Mutants of a minibinder against a Ruminococcus helix-turn-helix domain protein

The target is a helix-turn-helix domain protein from Ruminococcus.

Target sequence: MSSFAENLRTAMAERSLTQAELSKRTGISKSFISQYLSGKFKPREDKLSILAQALGTTKGALLGYESTGSSSNDNDIHKVPVFSADDPSNQWGEEYANTEHGSYRFYICRDDKNRPFVMFGDYLLVSIDEISTAGLYAVVKEGTPDRVYFREFSDPRKDSAELGLRIIGRVCEIRRKMT

Starting binder sequence: GKIVELNVPFPAGVRIRQYFFQVGPNLFIAILDKNHFLLVKRTKNGYEVALLDKKNKTLTIFKGLKSITRNLSDKELKKIMKLVEKAERIKASQ

Backbone model:
């Protein structure tokens, strides 16, 4: 229900807009609109803003974000770079997230070390350089930072130092696809 | 269908955003594997989340950075498994 494609379809239905009418209002080709509705392609931010405006809604609503204790307006929705945990120096892509202030990355989990809480293929939103309270952290091994691991720490600075791990940041959110 | 995406509390101060099968007006289940299931109850104060471990007959309730695990009687497990079976039927119908 909350996928971008589903939200787009729902918003169009609520406005009684066909693909052709949305294309006319937005200047976005019918081909791209069809691709958005197929669910395998999300627009860039400029097109997303145009769609939200034409449909009388927000980027957050189209992306399926809930209202939380953080601001829910469109200013808090940013593209976040995505990296695979097994190849963290090469950007894999980008995803939108509703983030507080700071620097963020997604890491895609590529092992089963934390099952069933973190599963292969999960996208983990990490607040970069945050070392605060007990929680789940993205880490690398000191000396060989070629793979990101996820570890729960009670005392992050002490626990990571004892294990020879360098903290990348704190995990804030896990996104999991249906399987 | 009765499949919804929810963003709910999770252990270690993390939130999880994933799809759930709606098995009641305020009851949702995610199937993680054959022995592990997330149980979500929507209340006036938000979402309550627990992990069912079918093999070990335990229920772990998530409370912020802490969790509380309790053992389930056979009667309690059977009752919860009826809800799990409903979720499995919804999944099979997709």
């Amino acid at each position: 229900m909350s996928s971008f494609a589903e939200n787009l379809r729902t918003a169009m239905a609520e406005r009684s807009l066909t693909q052709a009418e949305l294309s006319k209002r937005t200047g976005i080709s019918k081909s791209f609109i069809s691709q958005y509705l197929s669910g395998k392609f999300k627009p860039r931010e400029d097109k997303l803003s145009i769609l939200a405006q034409a449909l009388g809604t927000t980027k957050g609503a189209l992306l399926g974000y809930e209202s939380t204790g953080s601001s829910s307006n469109d200013n808090d929705i940013h593209k976040v770079p995505v990296f695979s945990a097994d190849d963290p120096s090469n950007q894999w892509g980008e995803e939108y997230a509703n983030t507080e202030h700071g620097s963020y990355r997604f890491y895609i989990c590529r092992d089963d070390k934390n099952r069933p809480f973190v599963m292969f293929g999960d996208y983990l939103l990490v607040s970069i350089d945050e070392i605060s309270t007990a929680g789940l952290y993205a880490v690398v091994k000191e000396g060989t930072p070629d793979r990101v691991y996820f570890r729960e720490f009670s005392d992050p600075r002490k626990d990571s130092a004892e294990l020879g791990l360098r903290i990348i940041g704190r995990v804030c959110e896990i996104r999991r696809k249906m399987t | 269908g009765k499949i919804v995406e929810l963003n709910v509390p999770f252990p270690a101060g993390v939130r999880i955003r994933q799809y759930f099968f709606q098995v009641g007006p305020n009851l949702f289940i995610a199937i993680l594997d054959k022995n592990h299931f997330l149980l979500v109850k929507r209340t006036k104060n938000g979402y309550e989340v627990a992990l069912l471990d079918k093999k070990n007959k335990t229920l772990t309730i998530f409370k912020g950075l802490k969790s509380i695990t309790r053992n389930l009687s056979d009667k309690e497990l059977k009752k919860i498994m009826k809800l799990v079976e409903k979720a499995e039927r919804i999944k099979a119908s997709q």

All structures and binding effects here are computed predictions, not experimental findings.

The first mutant puts tyrosine in place of Ile16, a residue in the binder's second strand that rests against target Ile174. Basically, the replacement pushes predicted binding sharply downward. Tyr16 touches target Phe117 and Ile174 and hydrogen-bonds to the Phe117 backbone and Arg176, but the pose shifts and binder Pro11, Val14 and Gln18 lose contacts. The ring probably needs more room than this site offers.

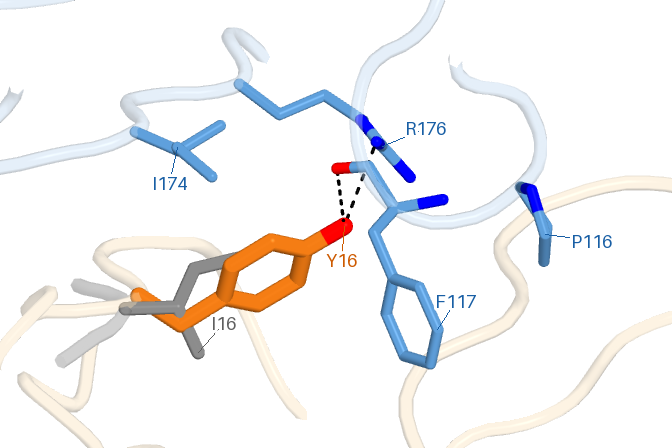
Tyrosine (orange) in place of Ile16 (gray) near target Phe117, Ile174 and Arg176 (blue), with the old binder laid onto the new pose. Dashes in these pictures mark polar contacts in a single prediction; the text goes by what most predictions agree on, which may be fewer bonds.

The next mutant has leucine in place of Asn7, glutamate in place of Phe10 and arginine in place of Ala12. In the first strand, Asn7 grazes target Glu173 and Phe10 lies against Phe117 and Ile174; Ala12, in the following loop, meets target Gly135, Leu136 and Glu152. Judged against the incumbent, still the starting design, the set confers diminished predicted binding. Leu7 contacts target Glu173 and Arg12 reaches Phe117, while Glu10 only brushes Phe117. Trading an aromatic ring for a charge beside hydrophobic residues may be the cost, though no replacement is isolated.

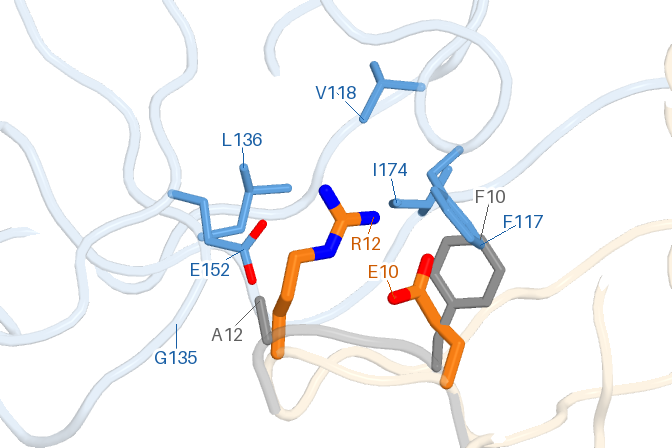
Arginine in place of Ala12 and glutamate in place of Phe10, with target Phe117, Leu136, Glu152 and Ile174.

Methionine goes in place of Arg17, which touches target Tyr65 and Arg175 from the second strand and hydrogen-bonds to the Gly64 backbone. The model suggests that this leaves affinity lower than before. Met17 keeps the packing and the backbone bonds to target Ile174 and Arg176, but loses the Gly64 bond. Removing a like charge beside Arg175 evidently brings no net benefit, and the contacts do not settle why.

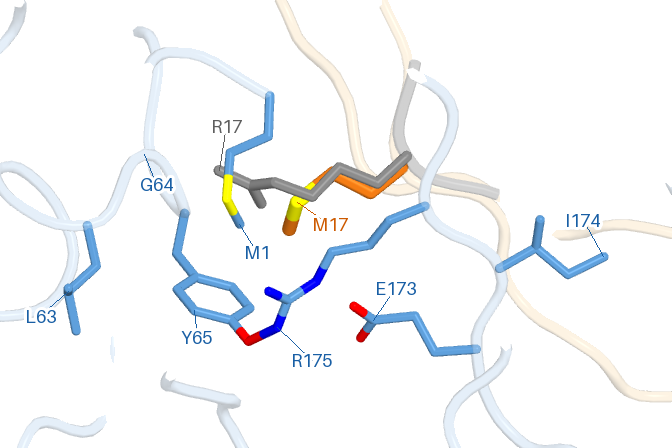
Methionine in place of Arg17, with target Gly64, Tyr65 and Arg175.

Valine goes in place of Phe62, a sixth-strand residue that leans on target Phe117. For this mutant, predicted affinity relative to the incumbent rises, and Val62 is carried forward. The valine has no lasting contact with the target, and binder Pro11 also leaves Phe117, while binder Arg17 now touches target Gly64 and bonds to the Leu63 backbone. A smaller side chain may let the sheet settle better, but the contacts give no direct explanation.

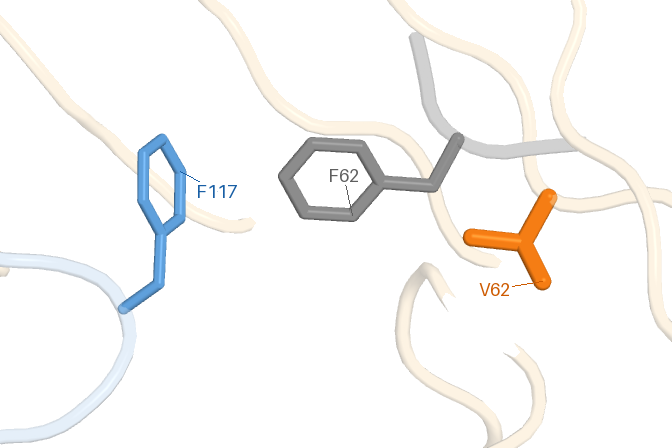
Valine in place of Phe62, with target Phe117.

The Val62 incumbent now takes isoleucine in place of Asn7, tyrosine in place of Gln18 and glutamine in place of His36. Asn7 skims target Tyr65 and Glu173, second-strand Gln18 hydrogen-bonds to target Arg176, and fourth-strand His36 sits on target Pro116. The effect on predicted binding is a large reduction. Ile7 meets target Tyr65 and Thr68, Tyr18 lies along target Ile174 to Arg176 and bonds to Arg176 and the Phe117 backbone, and Gln36 hardly reaches Pro116. The pose shifts, so the new contacts may come at the expense of overall fit.

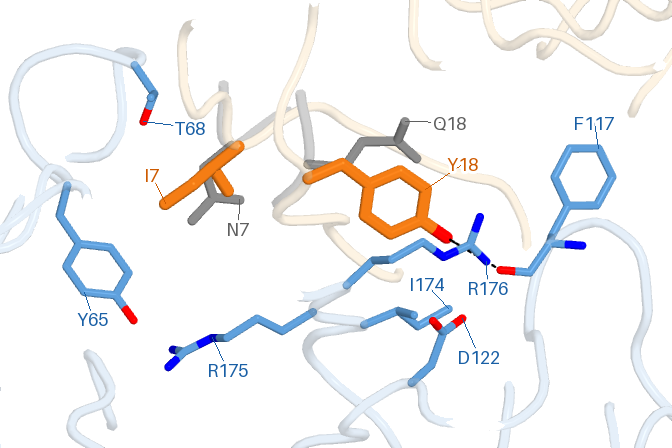
Tyrosine in place of Gln18 and isoleucine in place of Asn7, with target Tyr65, Thr68, Phe117 and Arg176.

Another mutant has proline in place of Phe10, arginine in place of Ala12 and phenylalanine in place of Tyr47. Phe10 covers target Phe117 and Ile174, Ala12 touches target Gly135 and Glu152, and fifth-strand Tyr47 grazes target Glu66. When introduced into this binder, the set severely impairs predicted binding. Arg12 forms a salt bridge with Glu152, and other salt bridges appear, yet neither Pro10 nor Phe47 holds on to the target. Loss of the Phe10 ring is again a suspect, and proline may also distort the strand.

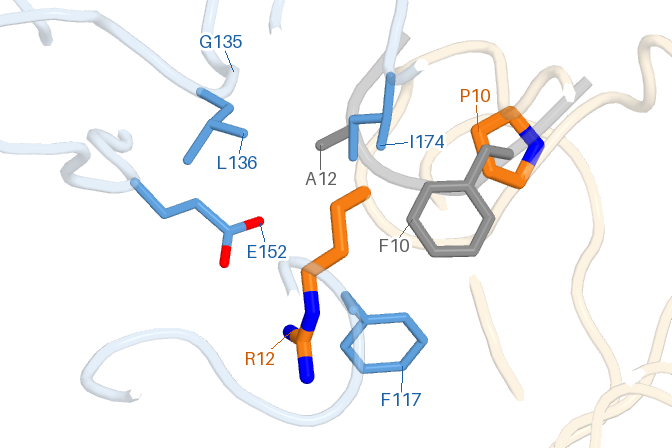
Arginine in place of Ala12 and proline in place of Phe10, with target Phe117, Glu152 and Ile174.

Arginine goes in place of Tyr19, which lies against target Met1 and Met178 from the second strand. Basically, this moves predicted binding nowhere, and the incumbent stays. Arg19 retains Met178, and binder Asp33 gains a salt bridge to target Arg115, while binder Ile3 and Arg17 lose contacts. Arginine's long hydrocarbon stem can probably stand in for the ring.

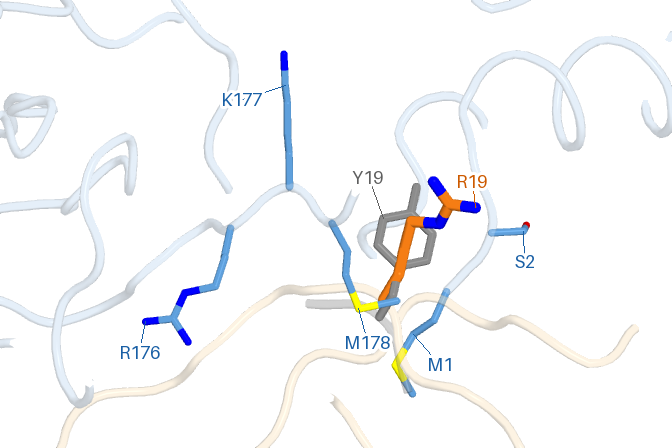
Arginine in place of Tyr19, with target Met1 and Met178.

Asparagine goes in place of Arg17, which at this stage touches target Gly64 and Arg175 and bonds to the Leu63 backbone. Judged against the incumbent, it confers essentially no change in predicted binding and is not kept. In a shifted pose, Asn17 holds Arg175 and the backbone bonds to target Ile174 and Arg176 but gives up Leu63 and Gly64. Arginine's reach therefore seems dispensable, which leaves the methionine result unexplained.

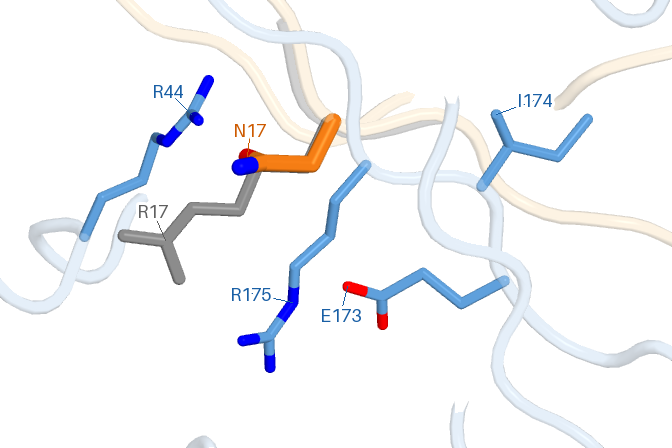
Asparagine in place of Arg17 near target Glu173, Ile174 and Arg175, with the old binder laid onto the new pose.

The next mutant combines phenylalanine in place of Pro11, alanine in place of Val14 and valine in place of His36. First-strand Pro11 has no stable contact, second-strand Val14 touches target Leu136, Val171, Glu173 and Ile174, and His36 rests on target Pro116. The model suggests that the combination leaves affinity higher than before, and all three replacements join the incumbent. Phe11 lies against target Phe117, Val36 keeps Pro116, and Ala14 only skims target Val171 and Cys172. Binder Ala12, Leu32 and Asp33 gain contacts with target Leu136, Met119 and Arg115, respectively. The added aromatic packing is a plausible contributor, but the credit cannot be divided.

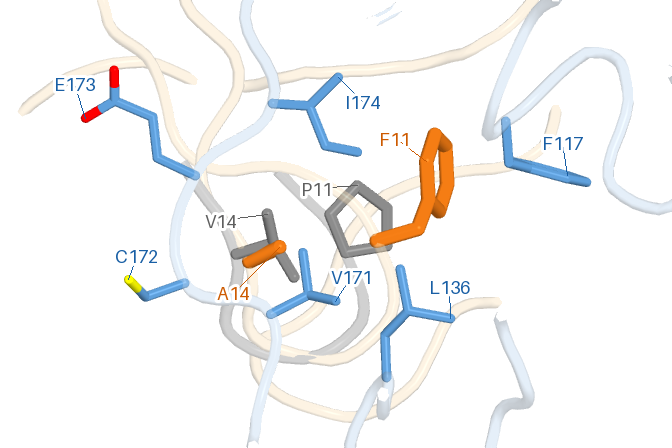
Alanine in place of Val14 and phenylalanine in place of Pro11, with target Phe117, Leu136 and Val171.

Aspartate goes in place of Phe11, the new neighbor of target Phe117. For this mutant, predicted affinity relative to the incumbent falls. Asp11 still touches Phe117 but brings a negative charge close to target Glu152, and binder Leu32 loses target Met119. Charge repulsion and a smaller nonpolar surface are the likely reasons.

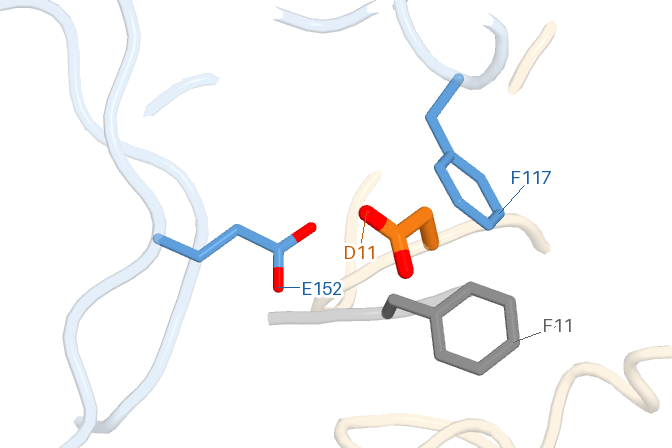
Aspartate in place of Phe11, with target Phe117 and Glu152.

Glycine goes in place of Ala12, which nestles against target Gly135, Leu136 and Glu152 and shares a backbone hydrogen bond with Leu136. The effect on predicted binding is neutral, so alanine stays. Gly12 loses the packing but preserves the bond, suggesting that the methyl group contributes little in this loop.

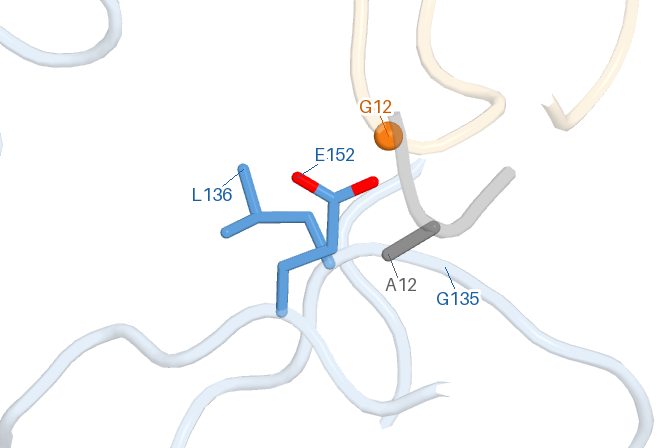
Glycine in place of Ala12, with target Gly135, Leu136 and Glu152.

Glycine next goes in place of Glu5, a first-strand residue in glancing contact with target Met1 and Ser2. When introduced into this binder, it has no appreciable effect on predicted binding and is not kept. Gly5 sits clear of the target, and binder Asn7 gains a hydrogen bond to target Glu173. The position appears peripheral.

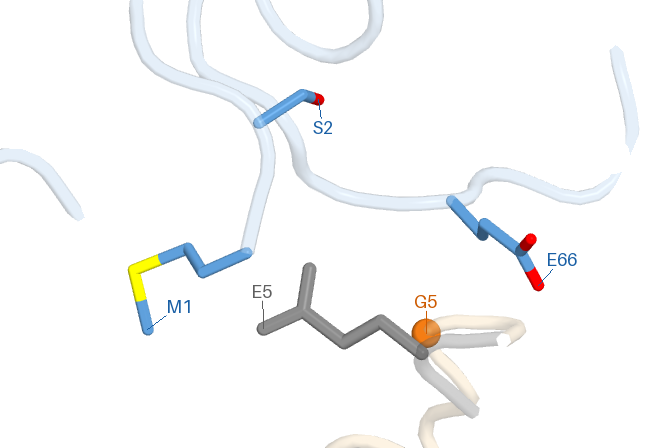
Glycine in place of Glu5, with target Met1, Ser2 and Glu66.

A further mutant has leucine in place of Glu5, aspartate in place of Phe10 and arginine in place of Leu51. Glu5 brushes target Met1 and Ser2, Phe10 covers target Phe117 and Ile174, and fifth-strand Leu51 touches target Pro116 and Phe117. Basically, the set pushes predicted binding steeply downward. Leu5 grazes target Gly64 and Glu66, Asp10 loses contact, and Arg51 keeps only Phe117. Charged side chains probably suit this hydrophobic patch poorly, although their separate effects are unknown.

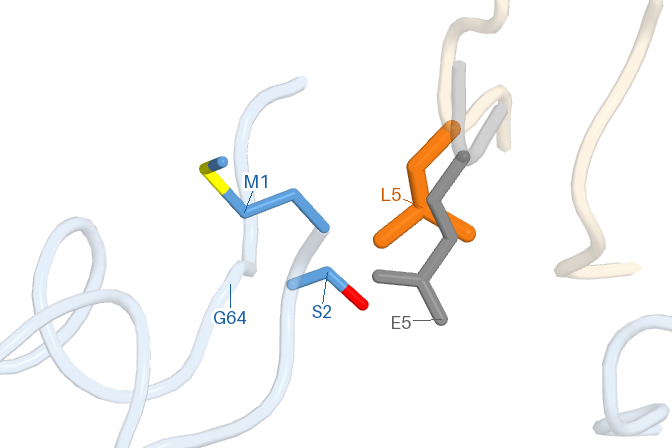
Leucine in place of Glu5, with target Met1, Ser2 and Gly64.

Leucine goes in place of Ile16, still seated on target Ile174. Judged against the incumbent, it confers no real change in predicted binding, and isoleucine stays. Leu16 touches target Ile174 and Arg176 as the pose shifts, and binder Arg17 and Leu32 lose contacts. An aliphatic side chain of similar size seems to fit where tyrosine does not.

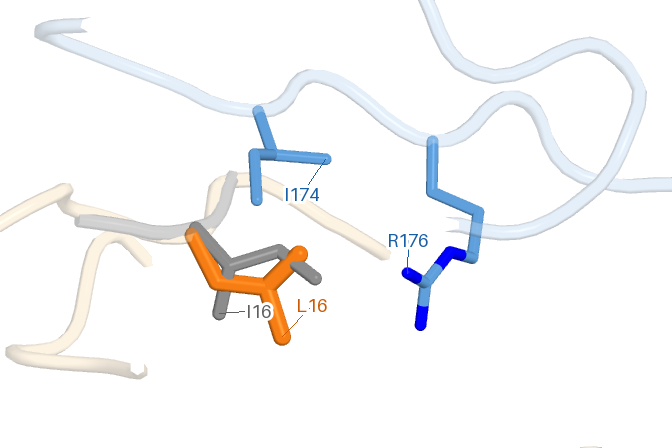
Leucine in place of Ile16 near target Ile174 and Arg176, with the old binder laid onto the new pose.

Asparagine goes in place of Leu32, which touches target Met119 from the third strand. The model suggests that this leaves affinity higher than before, and Asn32 is carried forward. It keeps Met119 and adds target Arg176. Binder Phe11, Ile16 and Arg17 gain contacts with target Leu136, Arg176 and Glu173, respectively, while binder Ile3 leaves target Met178 and binder Gln18 loses its hydrogen bond. A small polar amide may be a better neighbor than leucine for the charged Arg176.

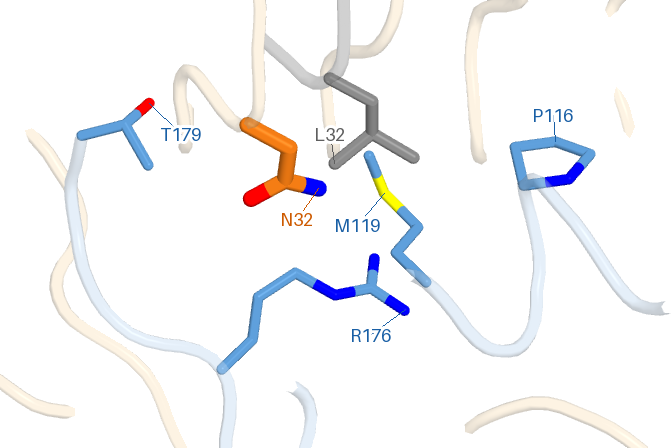
Asparagine in place of Leu32, with target Met119 and Arg176.

The Asn32 incumbent takes tryptophan in place of Ala14, methionine in place of Ile16 and glutamine in place of Asp33. Ala14 touches target Val171, Ile16 touches target Ile174 and Arg176, and third-strand Asp33 forms a salt bridge with target Arg115. For this mutant, predicted affinity falls a long way. Trp14 spreads over target Val118, Leu136, Val171, Cys172 and Ile174, Met16 keeps the old contacts, and Gln33 trades the salt bridge for hydrogen bonds. The pose shifts, and binder Phe10, Phe11 and Ala12 each lose an interaction. The bulky indole may pry that segment away, though the lost charge pair could also matter.

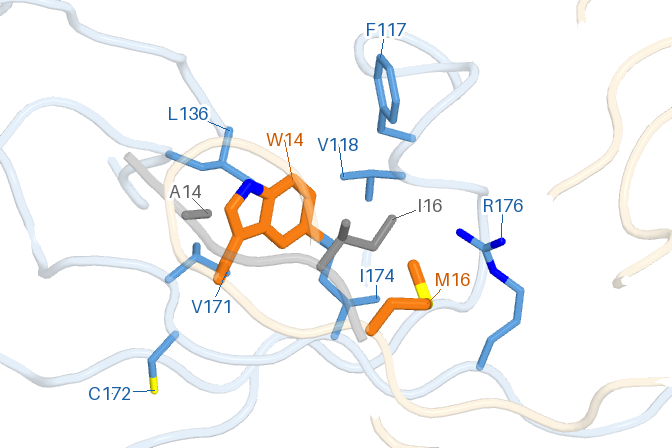
Tryptophan in place of Ala14 and methionine in place of Ile16, with target Leu136, Val171, Ile174 and Arg176.

Histidine returns in place of Val36, which lies against target Pro116 and Met119. The effect on predicted binding is neutral, and valine stays. His36 keeps Pro116 alone, while binder Ile3 regains target Met178 and binder Ile16 and Arg17 lose some packing. Val36 thus seems unlikely to be the main source of the earlier joint gain.

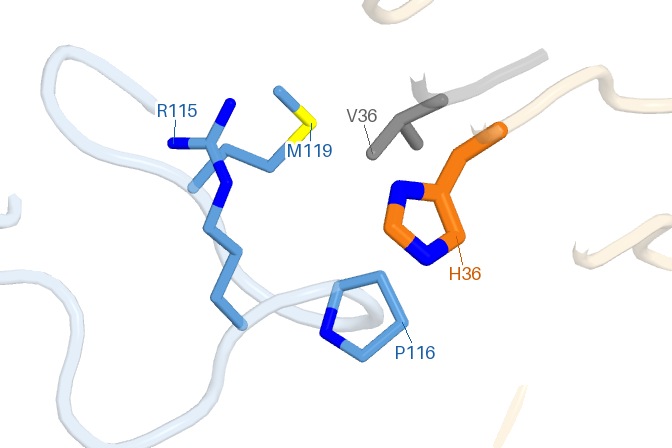
Histidine in place of Val36, with target Arg115, Pro116 and Met119.

The best design overall carries Phe11, Ala14, Asn32, Val36 and Val62. It is predicted to bind far better than the starting design, with a confidently modelled interface.

Final binder sequence: GKIVELNVPFFAGARIRQYFFQVGPNLFIAINDKNVFLLVKRTKNGYEVALLDKKNKTLTIVKGLKSITRNLSDKELKKIMKLVEKAERIKASQ

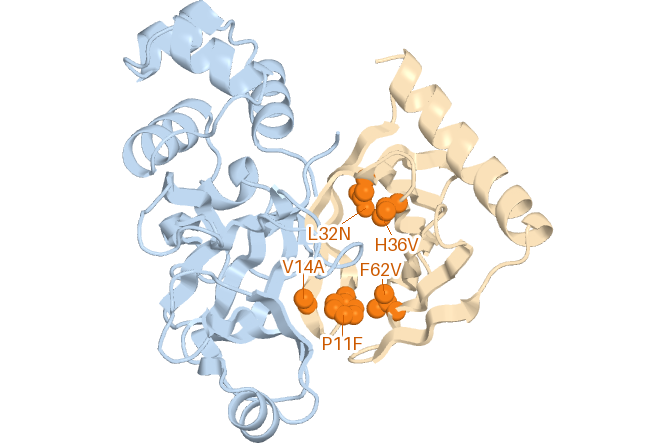
The final complex, with the target pale blue, the binder pale orange and the replaced side chains as orange spheres.

The predictions favor a binder whose second strand pairs with target Cys172, Ile174 and Arg176 through the backbone of positions 15 and 17. Around target Phe117 and Ile174 they favor hydrophobic cover from binder Phe10, Phe11 and Leu51, with isoleucine or leucine at 16, although the evidence for positions 10 and 51 comes only from combined replacements. The favored design has small residues at 12 and 14 beside target Leu136 and Val171, and valine rather than phenylalanine at 62. Its Asn32 sits beside target Arg176, its Asp33 pairs with target Arg115, and its Tyr19 and Phe21 cover target Met178.

There is some latitude at binder positions 5, 19 and 36, and position 17 accepts asparagine but fares worse with methionine. The predictions disfavor aspartate at 11 near target Glu152, tyrosine at 16, and the combinations that remove Phe10 or put large rings at 14 or 18, even when these create new contacts.